# Mutating an antibody Fv against ribosomal protein uL29

A helical surface crowded with charges of both signs poses a difficult chemical problem, because a side chain that complements one residue may repel its neighbour. The site studied here, on the bacterial large ribosomal subunit protein uL29, was such a surface, with glutamates and arginines interspersed among small nonpolar residues. All structures and binding outcomes below were predicted by computer, and none was measured.

Target sequence: MKIKELRESSVEELSARRRELKQEALNLRVQQSAGGGQLENPARLTHIRREIARIETIINERARAAAAKKAA

Starting Fv: VH: QVQLKESGPGLVAPSQSLSITCTVSGFSLTRAQVHWVRQPPGKGLEWLGMMRSFGTTYYNSALKSRLSISKDNSKSQVFLKMNSLQTDDTAMYYCASRIVRSDTSLEYWGQGTSVTVSS VL: DIVMTQSPSSLAMSVGQKVTMNCKSSQSLLLSDYPGNFLAWYQQKPGQSPKLLIYFASDRASGVPDRFIGSGSGTDFTLTISSVEAEDLADYFCQQYGNGLPTFGGGTKVEIK

The two are predicted to dock like this:
Amino acid sequence: MKIKELRESSVEELSARRRELKQEALNLRVQQSAGGGQLENPARLTHIRREIARIETIINERARAAAAKKAA
Amino acid sequence: QVQLKESGPGLVAPSQSLSITCTVSGFSLTRAQVHWVRQPPGKGLEWLGMMRSFGTTYYNSALKSRLSISKDNSKSQVFLKMNSLQTDDTAMYYCASRIVRSDTSLEYWGQGTSVTVSS
Amino acid sequence: DIVMTQSPSSLAMSVGQKVTMNCKSSQSLLLSDYPGNFLAWYQQKPGQSPKLLIYFASDRASGVPDRFIGSGSGTDFTLTISSVEAEDLADYFCQQYGNGLPTFGGGTKVEIK
Repeated sequence: MKIKELRESSVEELSARRRELKQEALNLRVQQSAGGGQLENPARLTHIRREIARIETIINERARAAAAKKAA
Repeated sequence: QVQLKESGPGLVAPSQSLSITCTVSGFSLTRAQVHWVRQPPGKGLEWLGMMRSFGTTYYNSALKSRLSISKDNSKSQVFLKMNSLQTDDTAMYYCASRIVRSDTSLEYWGQGTSVTVSS
Repeated sequence: DIVMTQSPSSLAMSVGQKVTMNCKSSQSLLLSDYPGNFLAWYQQKPGQSPKLLIYFASDRASGVPDRFIGSGSGTDFTLTISSVEAEDLADYFCQQYGNGLPTFGGGTKVEIK
């Protein structure tokens, strides 16, 4: 998902997407263990890691904005 | 102006299927979650299911074998189908949405449509 | 599923009095990296659809008067009406929305005597 689409999502939607991505990464690592240690799509794990990082960046930005609004 | 309106059959015989249409205006279905909620007479609210903005559907775990949610983006309509109705499915049925980026929950509600399950 | 328990089931208050109602969840609704709990409050006046009052446990929805105050964190949440008005006659429902399968509390009926 592109950064623009992520920025147009709610914190609840971003959190849900992050849960789905973490579950997918877990499933791929389980497949790797069952398949003798080889990962069939190593690029997918990299894409998952990058998307989770983008989601966490956006959530942190919104958390800082929410904290600043309460301090005012 | 955001509006949601439910349209359903009113009266349904036991064991039959329910189909309700939610028609929306003032927002795009591609930028919203749409939820279905019911309320039996004199009772509380029960969440039935939803369609996320990414298109994934989620259902109440106790009811999911009987429920289906779909949409037609070009008609601005979301559909609820519920199979094998019994008298305890008698309720007011609502559609509700979250249509903005903010983290509100269900900000916009339809007026509801009454469904009575009776022989 | 996260179970939401509301108390009391009903109460009656005079105009100007403080109304307090409680909502308890079976699991924490606190998000680890955002200062908010996935907890909402709804008002349903007789014959009407529900109306969102509070989200993230304490943030008022657009157009909601300042007398409606949401508080609490984790598993224990409170809706307070600081000085109740006649128009506040309604059922009030809490809802969690943080685990992908939203659930409602059983409701609190507020009457004005």

Residues are numbered sequentially along each chain, not by an antibody scheme. Binder residues carry the prefix VH or VL, and those without a prefix belong to the target.

In the starting model, the VH loops faced an acidic stretch comprising Glu8, Glu12, Glu13 and Glu20. CDR-L1 reached across Val11 to Ile59, Arg62 and Ala63, while VL Asp33 paired with Arg18. Each mutant was built from the best design so far, the incumbent, and compared with it.

## VL Tyr34→Asp

Replacing VL Tyr34 with aspartate produced a far poorer predicted binder. The tyrosine, in CDR-L1, had rested against Val11, Ile59, Arg62 and Ala63, whereas the mutant could not be placed on the target with any confidence. A short carboxylate is probably ill suited to covering this largely nonpolar patch, even with an arginine nearby.

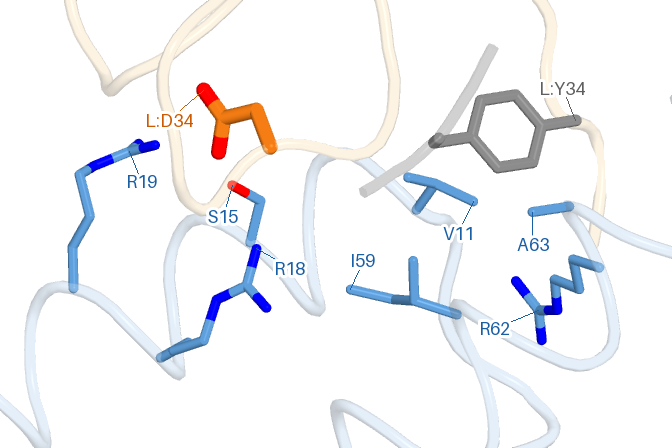
VL Tyr34→Asp overlaid on the earlier pose near Val11, Ile59, Arg62 and Ala63, with the old side chain in gray, the new one in orange and target residues in blue. Only one of the repeated predictions is pictured each time, with dashes for its possible hydrogen bonds; the text follows the consensus of the predictions, so the two can differ.

## VL Tyr34→Thr

Threonine at the same position also ranked worse. It left the tyrosine's patch, lying against Ser15 and hydrogen bonding to Arg19 instead. VL Pro35 moved from Ala63 to Val11, and hydrogen bonds formed from VH Thr56 to Glu20 and from the VL Asp33 backbone to Arg18. These polar gains apparently did not compensate for the lost ring.

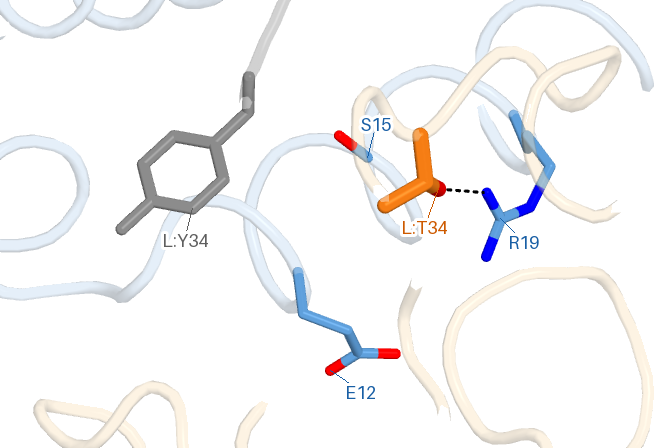
VL Tyr34→Thr near Glu12, Ser15 and Arg19, with the old binder overlaid on the new pose.

## VL Pro35→Ile

The calculation was indifferent to VL Pro35→Ile. Isoleucine preserved the proline's contact with Ala63 and extended it to Arg62. Elsewhere, the VH Val100 backbone gained a hydrogen bond to Ser10, while VH Ser53 lost its bond to Glu13. A branched hydrocarbon seemed an adequate substitute in this CDR-L1 setting, but proline was retained.

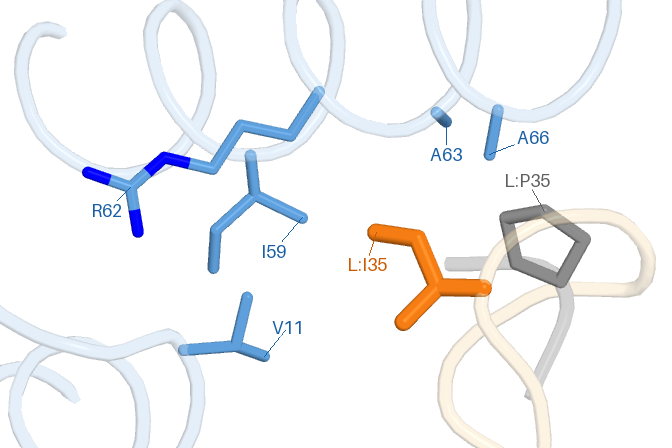
VL Pro35→Ile, shown with Val11, Ile59, Arg62, Ala63 and Ala66.

## VL Asn99→Leu

With leucine in place of VL Asn99, the Fv ranked level with the incumbent. The asparagine, in CDR-L3, had only grazed Arg19, and leucine made no persistent contact with the target. There was presumably little to lose by removing the amide.

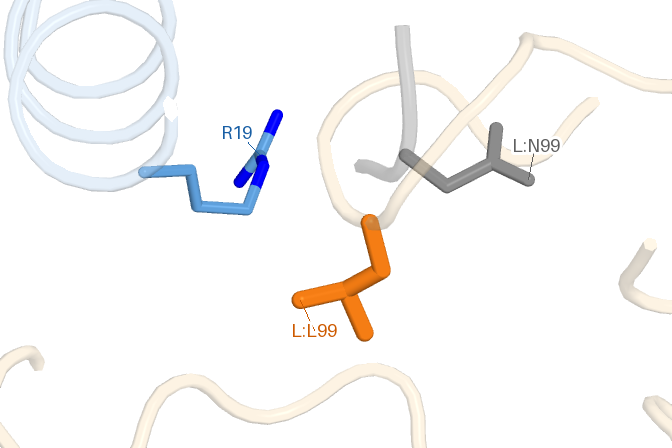
VL Asn99→Leu beside Arg19.

## VL Tyr34→His

The VL Tyr34→His mutant was less likely to bind, by the model. Histidine met the same residues as tyrosine, namely Val11, Ile59, Arg62 and Ala63, so the contacts alone did not explain the decline. Its smaller, more polar ring may have covered them less effectively, which would agree with the results for aspartate and threonine.

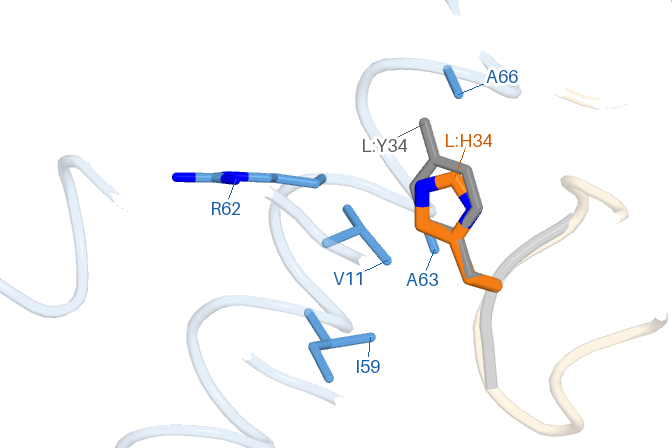
VL Tyr34→His among Val11, Ile59, Arg62, Ala63 and Ala66.

## VH Ser102→Lys

Predicted binding was essentially unchanged by VH Ser102→Lys. Both residues merely brushed Ser10 from CDR-H3, and the added positive charge found no acidic partner. The VH Val100 backbone gained a hydrogen bond to Ser10 without evident benefit, and the starting design remained the incumbent.

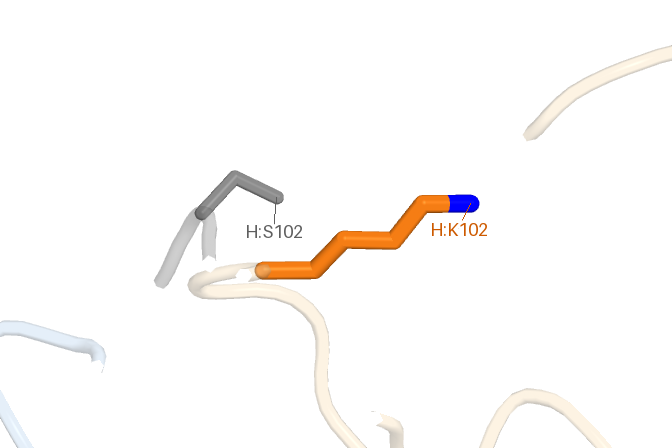
VH Ser102→Lys, with no target residue near enough to be drawn.

## VL Tyr97→Arg

The calculation disfavored VL Tyr97→Arg. Arginine turned a marginal CDR-L3 contact with Glu12 into a salt bridge, and VH Arg98 gained a bridge to Glu13. However, Glu12 lost its hydrogen bond with VH Gln33 and its bridge with VH Arg52, and the bond from VH Ser53 to Glu13 disappeared. The new cation appeared to compete for a carboxylate that was already well served.

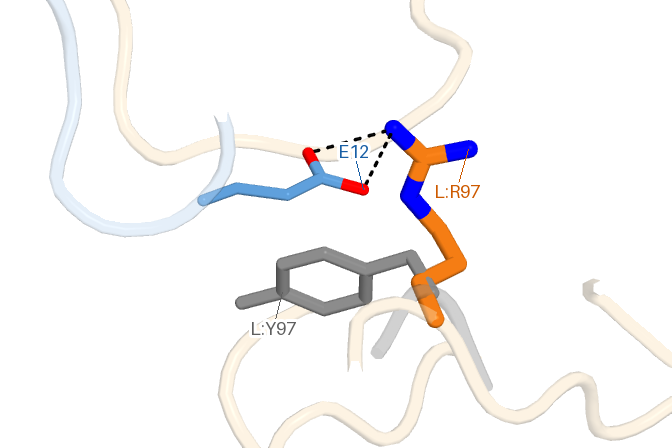
VL Tyr97→Arg next to Glu12.

## VL Asn99→Tyr

Tyrosine at VL position 99 was neither favored nor disfavored. Like the original asparagine, it made only glancing contact with Arg19. Since an amide, an aliphatic chain and an aromatic ring all fared alike, this side chain probably contributed little to the interface.

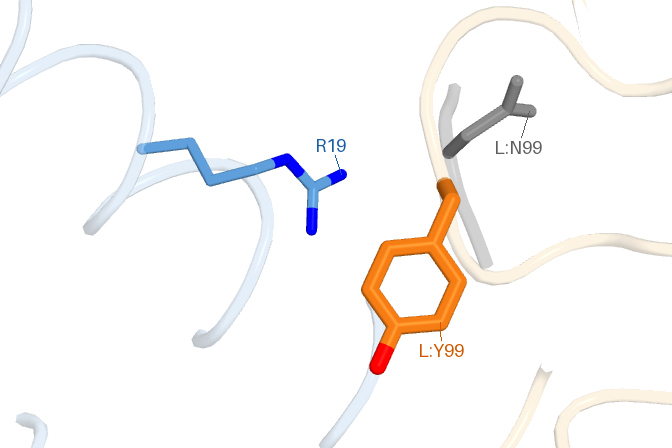
VL Asn99→Tyr in the vicinity of Arg19.

## VH Asp103→Glu

Lengthening VH Asp103 to glutamate gave a better predicted binder, which became the incumbent. The aspartate, in CDR-H3, had lain against Val11 and hydrogen bonded to its backbone. Glutamate kept both interactions, added contact with Ser10 and formed a salt bridge with Arg62, although VH Ser53 lost its bond to Glu13. The extra methylene probably let the carboxylate reach the arginine without giving up the backbone.

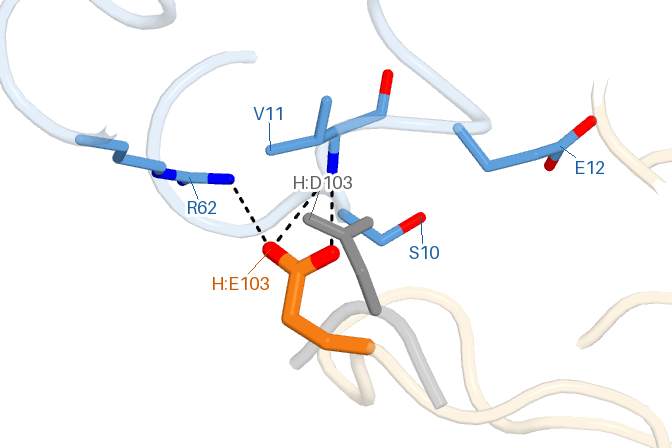
VH Asp103→Glu, shown with Ser10, Val11, Glu12 and Arg62.

## VH Arg52→His

Against the new incumbent, VH Arg52→His ranked worse. The arginine, in CDR-H2, had bridged Glu12 and Glu13 and touched Ala16, despite lying near the positive Arg19. Histidine engaged only Glu13, by direct contact and a hydrogen bond. Backbone hydrogen bonds from VH Val100 to Ser10 and from VL Gly98 to Arg19 were lost, and VH Arg101 approached Arg62, another cation. A short, mostly neutral ring seemed unable to replace the arginine's reach and charge.

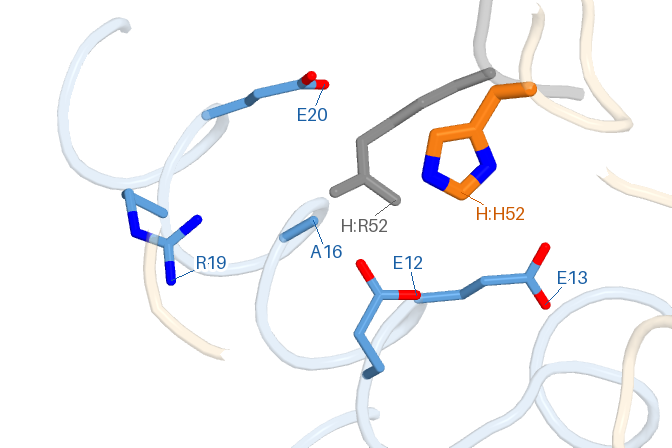
VH Arg52→His with Glu12, Glu13, Ala16, Arg19 and Glu20.

## VL Gly98→Phe

Introducing phenylalanine for VL Gly98 left the ranking much as it was. The glycine backbone had hydrogen bonded to Arg19, which phenylalanine scarcely reached. The VL Asn99 backbone took over that bond, while VH Arg98 and VL Tyr97 settled against Glu12. CDR-L3 thus appeared to absorb the bulk by exchanging one interaction for an equivalent.

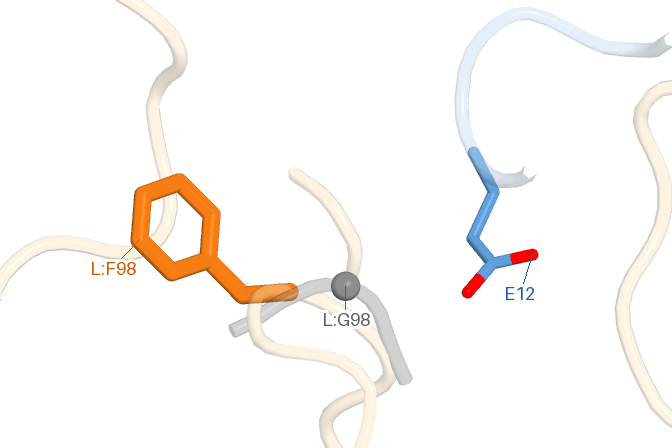
VL Gly98→Phe near Glu12.

## VH Ser53→Tyr

The VH Ser53→Tyr mutant was about as likely to bind as the incumbent, by the model. Serine had by now only a tenuous contact with Glu13, whereas tyrosine lay against it and hydrogen bonded to it through the backbone. Its CDR-H2 neighbour VH Phe54 gained contact with Leu6, Glu13 and Arg17, but VH Val100 withdrew from Glu13. The added contacts brought no net advantage.

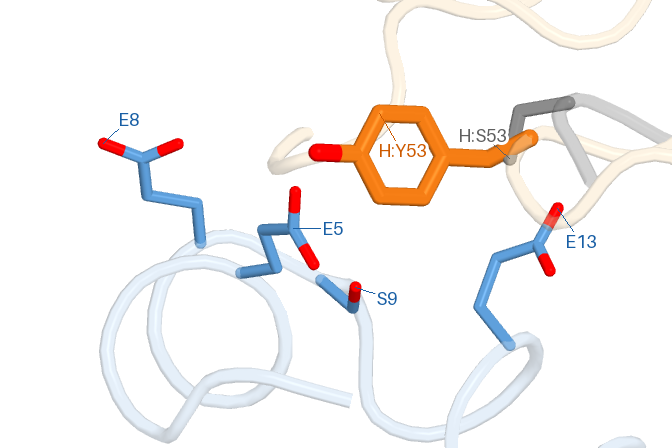
VH Ser53→Tyr, shown with Glu5, Glu8, Ser9 and Glu13.

## VL Gly100→Glu

No appreciable change in predicted binding followed VL Gly100→Glu. Glycine had been almost out of reach of Arg19, while glutamate extended from CDR-L3 to lie along it and form a salt bridge. The cost of desolvating and ordering these flexible side chains may have offset their attraction. The mutation was not carried forward.

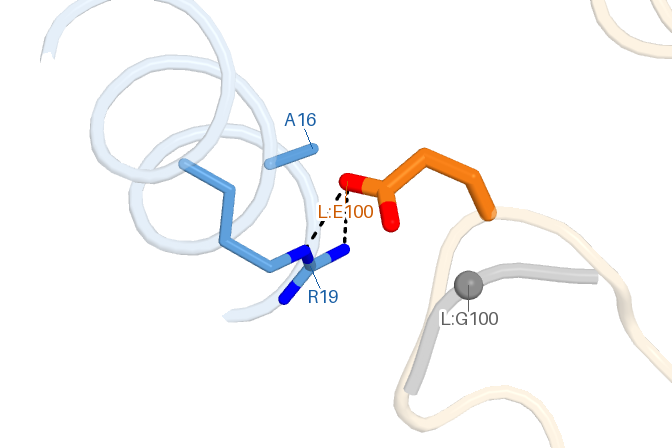
VL Gly100→Glu beside Ala16 and Arg19.

## VH Gln33→Arg

Arginine in place of VH Gln33 was disfavored by the calculation. The glutamine, in CDR-H1, had hydrogen bonded to both Glu12 and Glu13, but arginine engaged Glu13 alone, through a salt bridge. VH Arg98 also bridged Glu13, VH Phe54 reached Leu6 and Ser9, and VH Arg52 moved away from Arg19. Meanwhile, VH Val100 lost its main-chain bond with Ser10 and its contact with Glu13. A neutral amide probably fitted better in a region already supplied with arginines.

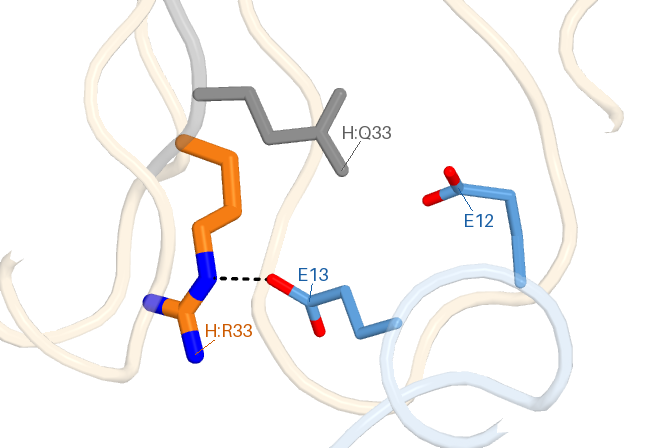
VH Gln33→Arg facing Glu12 and Glu13.

## VL Gly36→Asn

The VL Gly36→Asn mutant ranked better and replaced the incumbent. Glycine had made no lasting contact with the target, whereas asparagine hydrogen bonded to Lys70, further along the helix that CDR-L1 already covered. An amide oxygen is a suitable acceptor for a lysine, and the gain plausibly came from recruiting a new partner while leaving the established ones in place.

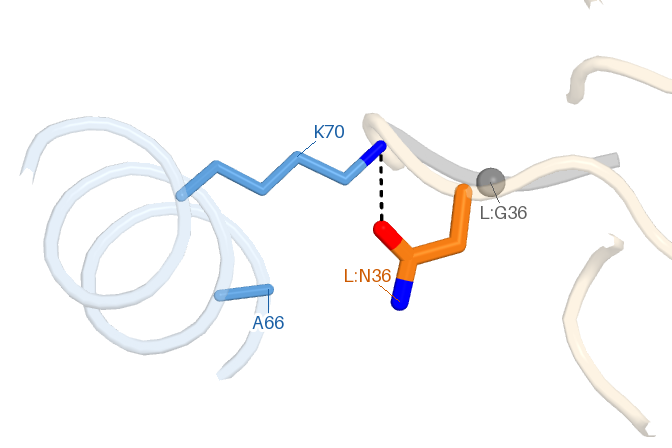
VL Gly36→Asn near Ala66 and Lys70.

## VL Pro35→Leu

Exchanging VL Pro35 for leucine made the Fv a poorer predicted binder. In this incumbent, proline rested on Ala63 and Ala66, and its backbone hydrogen bonded to Lys70. Leucine held no stable contact, and the bond between VL Asn36 and Lys70 was also lost. Proline may have shaped the loop to meet the lysine. Isoleucine had been tolerated before VL Asn36 was introduced, so the difference could reflect either side-chain shape or the altered loop.

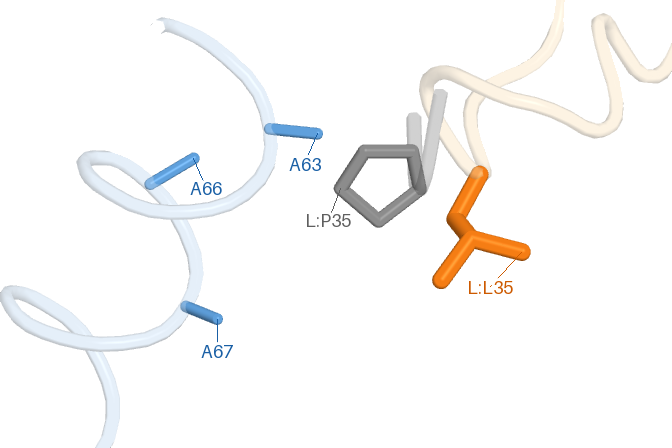
VL Pro35→Leu, shown with Ala63, Ala66 and Ala67.

## The resulting design and the requirements of the site

The best design combined VH Asp103→Glu with VL Gly36→Asn. It ranked far better than the starting Fv, and its interface was modelled with confidence.

Final Fv: VH: QVQLKESGPGLVAPSQSLSITCTVSGFSLTRAQVHWVRQPPGKGLEWLGMMRSFGTTYYNSALKSRLSISKDNSKSQVFLKMNSLQTDDTAMYYCASRIVRSETSLEYWGQGTSVTVSS VL: DIVMTQSPSSLAMSVGQKVTMNCKSSQSLLLSDYPNNFLAWYQQKPGQSPKLLIYFASDRASGVPDRFIGSGSGTDFTLTISSVEAEDLADYFCQQYGNGLPTFGGGTKVEIK

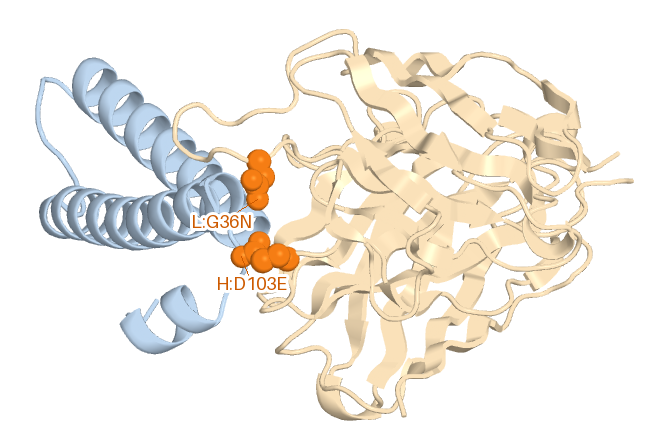
The complete final complex, with the target in pale blue, the binder in pale orange and the side chains that differ from the start as orange spheres.

The predictions favored a large aromatic side chain at VL position 34, where tyrosine covered Val11, Ile59, Arg62, Ala63 and Ala66. Beside it, they favored proline at VL position 35 and an amide at VL position 36 to engage Lys70. At VH position 103, they preferred an acid long enough to reach both the Val11 backbone and Arg62. Glu12 and Glu13 were best met by the neutral VH Gln33 together with the long, cationic VH Arg52. VH Arg31, VH Arg98 and VL Asp33 supplied further salt bridges, to Glu8, Glu12 and Arg18 respectively, but were never varied.

The calculations argued against smaller, more polar replacements for VL Tyr34 or VH Arg52, against leucine ahead of VL Asn36, and against crowding further arginines around Glu12 and Glu13. The substitutions tried at VH positions 53 and 102 and VL positions 98 to 100 made little difference, even when they added a salt bridge. Overall, the model favored polar side chains that reached an additional partner while preserving the central network.